Engineer: The target is the tail assembly chaperone from Microbacterium sp. ZXX196.

Target sequence: MAETAKKRPQDHKPKAPEKVEITIGDRTVPGKKVVVDGIEVRVPDEALDDFELLDDIRGFQDAQDASRLPSLVRRLVGAEWKTVMDGLRDKETGRVGVERASTFVMDLFEALAPNS

Starting nanobody, numbered sequentially rather than by an antibody scheme: QVQLVESGGGVVQAGGSLRLSCAASGSIGGFNKWAWYRQAPGNVRRLVAAIYSIGGSTNYEDSVRGRFTISRDNAENTVSLQMNSLKPEDTAIYYCNVKDFSISLREIENSWGQGTQVTVSS

Predicted structure:
Amino acid sequence: MAETAKKRPQDHKPKAPEKVEITIGDRTVPGKKVVVDGIEVRVPDEALDDFELLDDIRGFQDAQDASRLPSLVRRLVGAEWKTVMDGLRDKETGRVGVERASTFVMDLFEALAPNS
Amino acid sequence: QVQLVESGGGVVQAGGSLRLSCAASGSIGGFNKWAWYRQAPGNVRRLVAAIYSIGGSTNYEDSVRGRFTISRDNAENTVSLQMNSLKPEDTAIYYCNVKDFSISLREIENSWGQGTQVTVSS
């Protein structure tokens, strides 16, 4: 093998997601701020420690069950649901397309994943 | 775990075409994204095109939209990039990438090929 290709290239790599503090009711919790599909989203770290989110993700991953997407997004983005839906909404039809929502979810997970 | 092998690179005159191919050895989960990236000398590696496992949606860098087509072979664990109307600015090392989201919420299995050179002469 001629090249020792980098397994994690330093390509068009956004920096690790910005660490932020997020206010949820009367609590302040750590989280991450990312931009996906032109939409700025803040995701509390605690949102990823959610057994029901895991169930939604497994249904989506294993069964290709797009009907899991609304619950999955709602658990991840919480109070920012309306902002995310408005950002994904097609201006001509007024609908949030399933394919656009699917790519948003995949890109959101990619943006939240640890990178060096 | 997955090894990716690119092929199809080479030297071509401006206006010409090339078809890149990338084959995976091993299993990739059903929730994945294939992509082609390129890196020109002195520049960072940048996304060229991606194809998503759900719905087959595609995404292209603006400079290649309408000229390049990414496609996935449903049975062969391969992805291809058809490159038409090539320009000298397309000269770069092209890398195949697959991200497997089927492993973990917080950790994506991210596999890269070794790269294949595309050189477009004027």

Analyst: All structures and outcomes here come from computation, not measurement.

Engineer: What does Tyr52→Ile do in the binder's CDR2?

Analyst: It is predicted to be deleterious. Tyr52 lies against target Thr103, Met106 and Asp107 and hydrogen-bonds to the aspartate. Isoleucine has neither ring nor hydroxyl, which may explain the loss, although the mutant cannot be placed reliably.

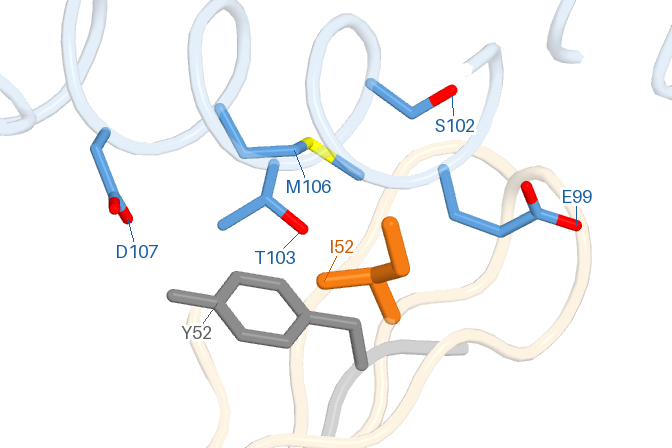
Tyr52→Ile near target Thr103, Met106 and Asp107, with the old side chain gray, the new one orange and target residues blue. Each close-up shows one of several predicted models, with close polar atoms joined by dashes; the discussion ignores those that don't recur across predictions.

Engineer: What about Phe31→Pro, Tyr52→Trp, Gly55→Phe and Glu107→Arg together?

Analyst: The modelled interface deteriorates sharply. Originally, Phe31 in CDR1 meets target Phe60, Gln61 and Met106, while binder Gly55 and Glu107 contribute little contact. Disturbing Phe31 and Tyr52 is a plausible cause, but the new pose is uncertain and no substitution is isolated.

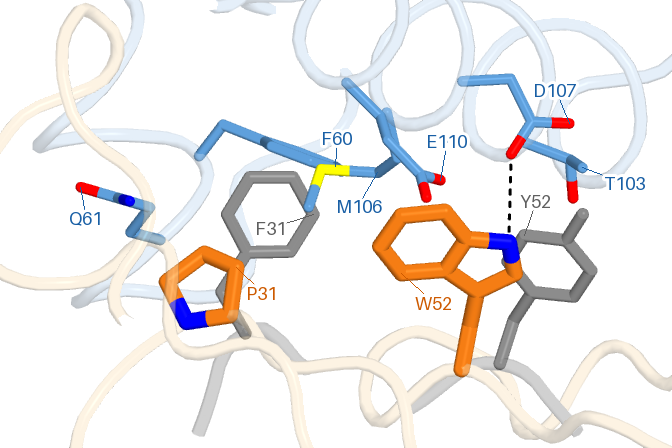
Phe31→Pro and Tyr52→Trp near target Phe60, Gln61, Met106 and Asp107.

Engineer: And Phe31→Leu with Tyr52→Asn?

Analyst: This mutant ranks lower than the start. Leucine keeps position 31 hydrophobic, whereas asparagine probably cannot cover target Thr103 and Met106 as tyrosine does. Its contacts are too uncertain to confirm that reading.

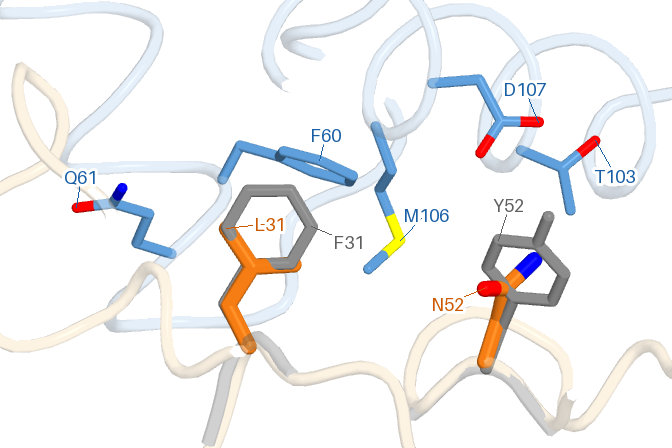
Phe31→Leu and Tyr52→Asn laid onto the earlier pose, beside target Phe60, Met106 and Asp107.

Engineer: How do Ile54→Leu, Gly55→Pro, Lys99→Arg and Ser102→Pro fare?

Analyst: They are expected to reduce affinity. In the starting binder, Ile54 touches target Phe60 and Ser102, and Lys99 forms a salt bridge with target Glu110. Two prolines could strain the loops, but without a dependable model of the mutant the cause stays open.

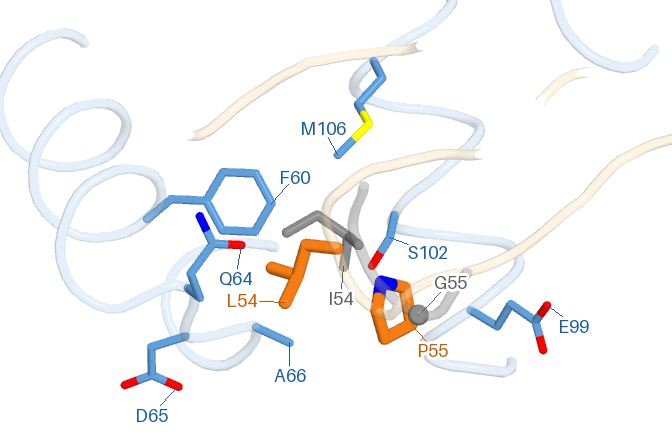
Ile54→Leu and Gly55→Pro near target Phe60, Glu99 and Ser102.

Engineer: What happens with Tyr52→Ala alone?

Analyst: The modelled interaction gets much weaker. No trustworthy pose emerges, but a methyl group can hardly replace the ring's contact with target Thr103 and Met106, and it cannot hydrogen-bond to Asp107. The loss exceeds that with isoleucine, suggesting that bulk matters here.

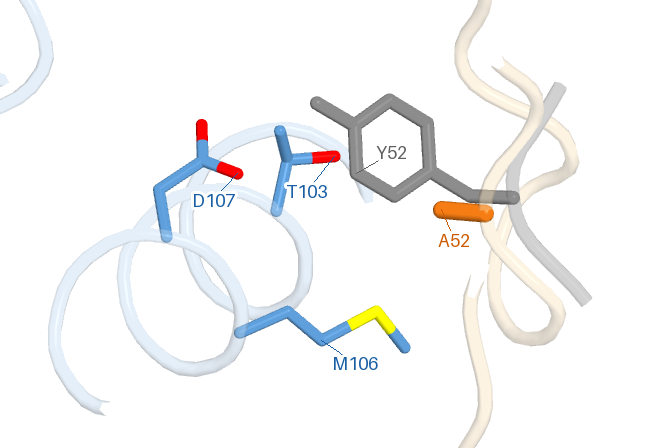
Tyr52→Ala beside target Thr103, Met106 and Asp107.

Engineer: And Tyr52→Lys paired with Arg106→Phe?

Analyst: The pair ranks lower, so the start remains the working design. Binder Lys52 reaches target Thr103 and Met106 and forms a salt bridge with Asp107, while binder Phe106 meets target Leu48. However, the pose shifts, costing binder Lys33 its bridge to Asp107 and binder Ser57 its hydrogen bond to target Glu99. The new charge pair may merely displace an existing one.

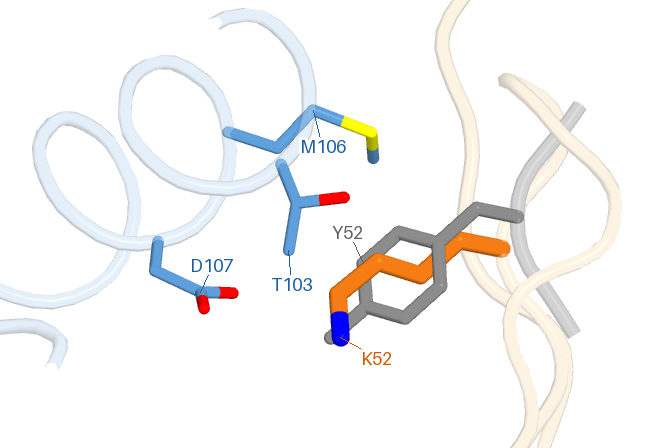
Tyr52→Lys facing target Thr103, Met106 and Asp107.

Engineer: In CDR3, what does Phe101→Tyr do?

Analyst: The modelled interface deteriorates. Phe101 rests against target Met106, Phe109 and Glu110, with its backbone hydrogen-bonded to Gln61. An added hydroxyl may be costly to bury in this largely nonpolar spot, though the mutant's placement is unresolved.

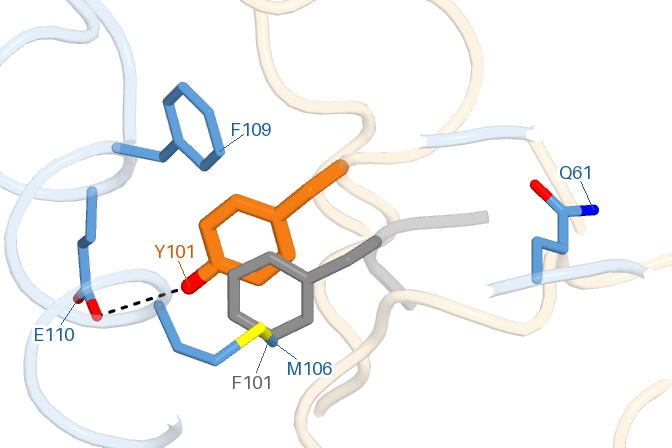
Phe101→Tyr among target Gln61, Met106, Phe109 and Glu110.

Engineer: What about Phe31→Leu by itself?

Analyst: It is predicted to be beneficial and enters the working design. Leucine keeps the contacts with target Phe60, Gln61 and Met106, and a shift in pose brings binder Arg106 against target Leu48. The smaller hydrophobic side chain may fit more easily. This also points to asparagine as the liability in the earlier pairing with Tyr52→Asn.

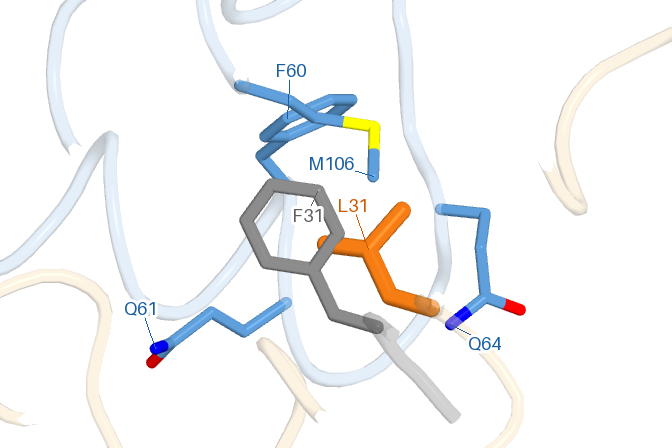
Phe31→Leu beside target Phe60, Gln61 and Met106.

Engineer: How do Asn59→Lys and Ser102→Ala compare with that?

Analyst: The modelled interaction gets stronger, and both carry forward. Binder Asn59 has no consistent partner, whereas the longer, positive lysine forms a salt bridge with target Asp107. Binder residue 102 only grazes target Gln61 either way. CDR3 also resettles, with Ile103 meeting target Ile57 and taking over from Phe101 the backbone hydrogen bond to Gln61. The bridge is a plausible contributor, but its effect is not isolated.

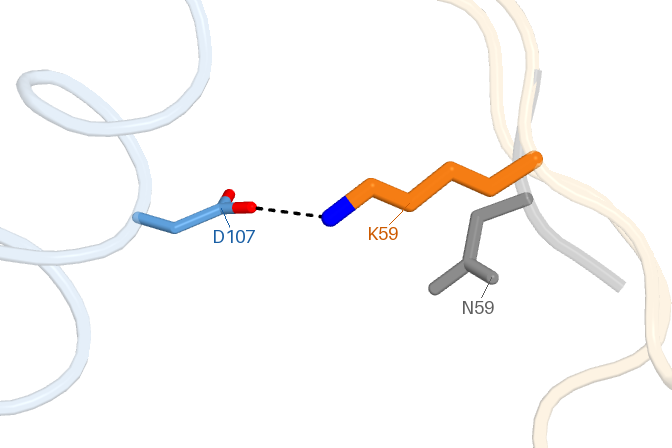
Asn59→Lys beside target Asp107.

Engineer: What follows from Leu31→Gly and Glu107→Gln?

Analyst: They are expected to reduce affinity greatly. Glycine gives up nearly all of leucine's contact with target Phe60, Gln61 and Met106, and binder Ile103 loses its hold on target Ile57 and Gln61. Binder residue 107 has no stable contact in either form, so the vacated hydrophobic site is the likelier explanation.

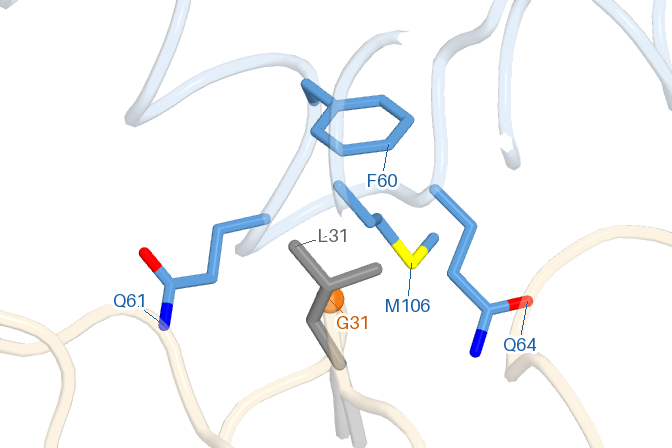
Leu31→Gly near target Phe60, Gln61 and Met106.

Engineer: And Gly30→Thr with Ser57→Asn?

Analyst: That mutant ranks lower. Thr30 gains a hydrogen bond to target Gln64, but binder Ile54 loses contact with that residue as the pose moves. Asn57 trades serine's contacts with target Glu99 for a bond to its backbone and contact with target Thr103. The new polar contacts apparently do not repay what is disturbed.

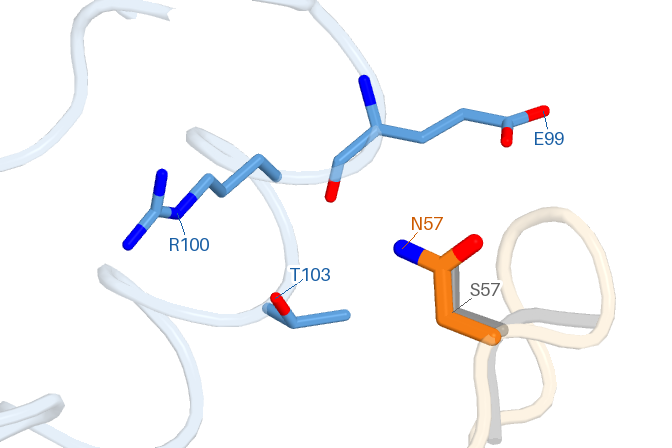
Ser57→Asn near target Glu99, Arg100 and Thr103.

Engineer: What about Ile54→Pro, Gly55→Leu, Ile103→Leu and Ile108→Met?

Analyst: The modelled interface improves, and all four join the working design. Pro54 keeps target Phe60 and Gln64 and exchanges Ser102 for Gln61. Leu55 covers target Phe60, Gln64 and Ala66, where glycine offers no side chain. Met108 keeps target Glu110, trades Phe109 for Ala113 and makes a backbone hydrogen bond to Ser116. Leu103 largely withdraws, while binder Leu31 and Phe101 reach target Phe109 in the shifted pose. Broader hydrophobic coverage may explain the gain, but the credit belongs to the set.

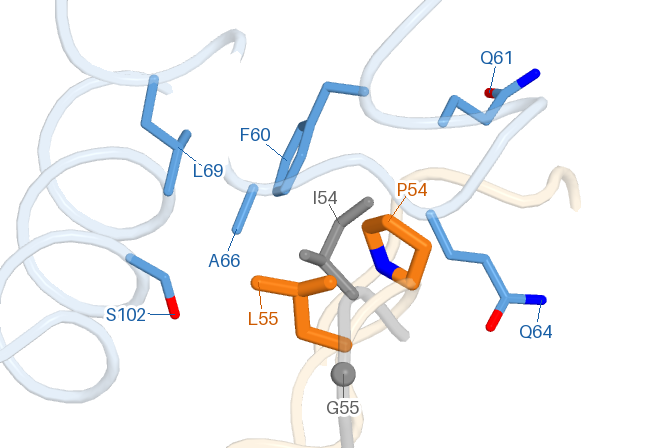
Ile54→Pro and Gly55→Leu near target Phe60, Gln64 and Ala66, with the old binder laid onto the new pose.

Engineer: How does Pro54→Phe with Ser104→His fare?

Analyst: It is predicted to be neutral, and neither is kept. Phe54 gains target Ala66 and Ser102 but leaves Gln61, to which binder His104 now hydrogen-bonds. Meanwhile, binder Leu55 loses target Phe60, and Leu31 loses target Phe109 and its backbone bond to Gln61. Gains and losses seem to cancel.

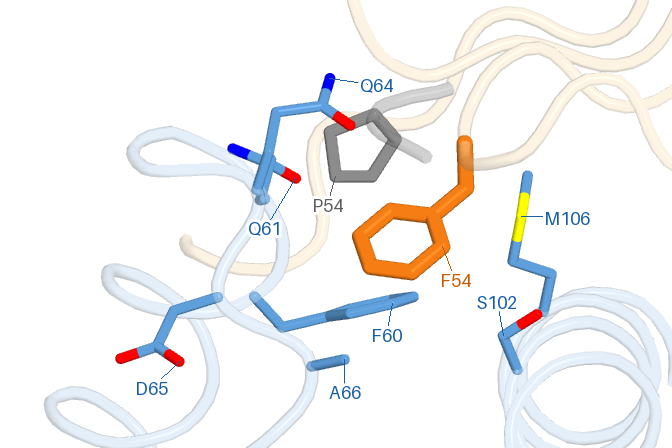
Pro54→Phe among target Phe60, Gln64, Ala66 and Ser102.

Engineer: And Leu31→Ala, Thr58→Asp, Lys99→Arg and Glu107→Asp?

Analyst: The modelled interaction gets weaker. Ala31 still touches target Phe60 and Gln61 but falls short of Met106 and Phe109. Asp58 loses threonine's backbone hydrogen bond to target Glu99, perhaps through charge repulsion. Arg99 preserves the salt bridge to target Glu110, and binder residue 107 gives up only a glancing contact, so suspicion falls mainly on positions 31 and 58.

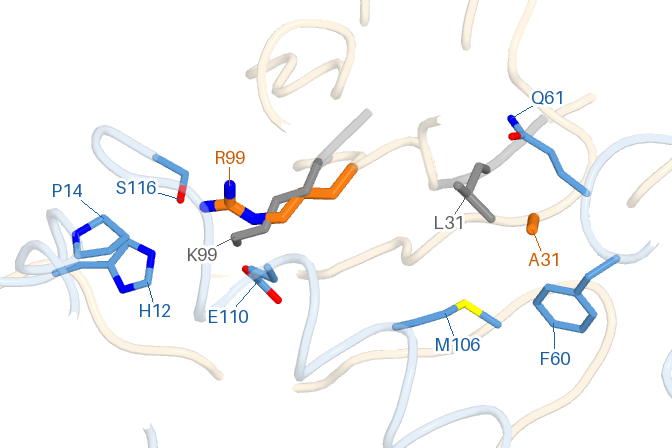
Leu31→Ala and Lys99→Arg with target Phe60, Gln61, Met106 and Glu110.

Engineer: What does Pro54→Phe do alongside Ala102→Gly?

Analyst: The combination is predicted to be deleterious. Phe54 spreads across target Phe60, Gln64, Asp65, Ala66, Leu69 and Ser102, but binder Leu55 loses Phe60, Gln64 and Ala66. In both mutants carrying it, the ring seems to compete with its neighbour. Binder residue 102 has no lasting contact before or after, though glycine might loosen CDR3.

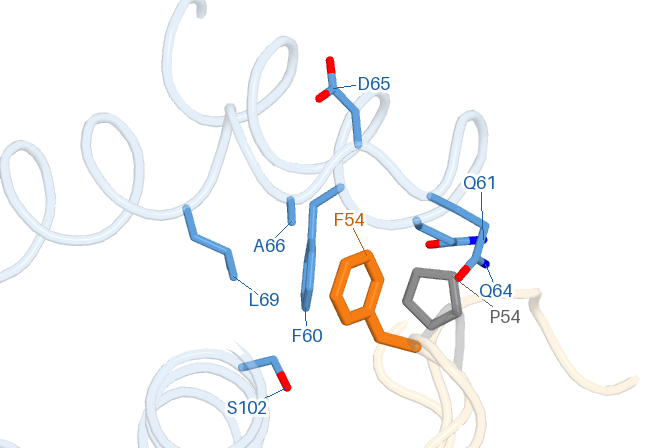
Pro54→Phe beside target Phe60, Gln64, Ala66 and Leu69.

Engineer: What about Ile28→Leu, Gly56→Ser, Leu105→Ile and Met108→Ala?

Analyst: The modelled interface deteriorates. Binder Ile105 retains target Phe109 but loses Leu48 and Ile57, and Ala108 gives up methionine's contacts with target Glu110, Ala113 and Ser116. Binder positions 28 and 56 stay out of regular contact. Reduced CDR3 packing is a reasonable explanation, although the pose also shifts and sheds contacts in the other loops.

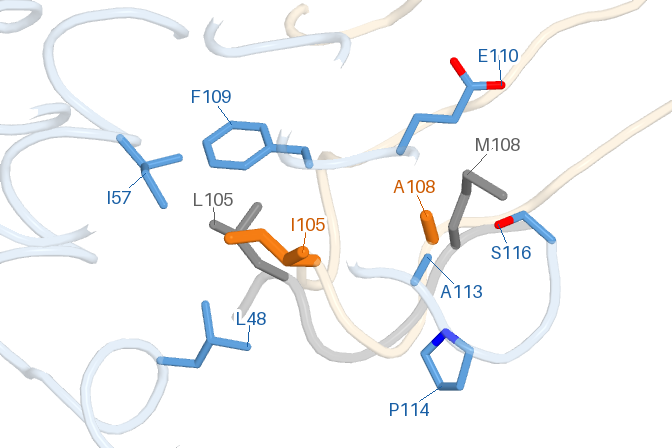
Leu105→Ile and Met108→Ala near target Leu48, Ile57, Phe109, Glu110 and Ala113.

Engineer: Which design comes out best overall?

Analyst: The working design carrying Phe31→Leu, Ile54→Pro, Gly55→Leu, Asn59→Lys, Ser102→Ala, Ile103→Leu and Ile108→Met. It ranks far higher than the start, and its interface is predicted with confidence.

Final sequence: QVQLVESGGGVVQAGGSLRLSCAASGSIGGLNKWAWYRQAPGNVRRLVAAIYSPLGSTKYEDSVRGRFTISRDNAENTVSLQMNSLKPEDTAIYYCNVKDFALSLREMENSWGQGTQVTVSS

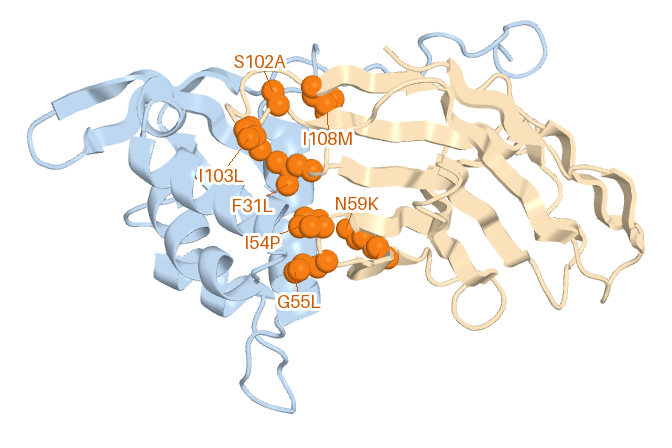
The final complex, with the target pale blue, the binder pale orange and side chains that differ from the start as orange spheres.

Engineer: What does this target want from a binder?

Analyst: The predictions favor hydrophobic coverage of target Phe60, Met106 and Phe109, with positive charges facing its nearby acidic residues. At binder position 31, leucine is preferred to phenylalanine, and mutants with alanine or glycine there rank lower. Tyr52 supplies both a ring for target Thr103 and Met106 and a hydroxyl for Asp107, and every mutant replacing it ranks lower. Binder Lys33, Lys59 and Lys99 pair with target Asp107 and Glu110.

The favored CDR2 sets Pro54 and Leu55 against target Phe60 and Gln64, with small, neutral Ser57 and Thr58 beside target Glu99. In CDR3, nonpolar Phe101, Leu105 and Met108 cover the surface around target Phe109 and Glu110. Several of these preferences rest on grouped substitutions and are less certain. The predictions argue against shrinking the hydrophobic anchors, adding a hydroxyl at binder position 101, or gaining a new contact by displacing a neighbour's.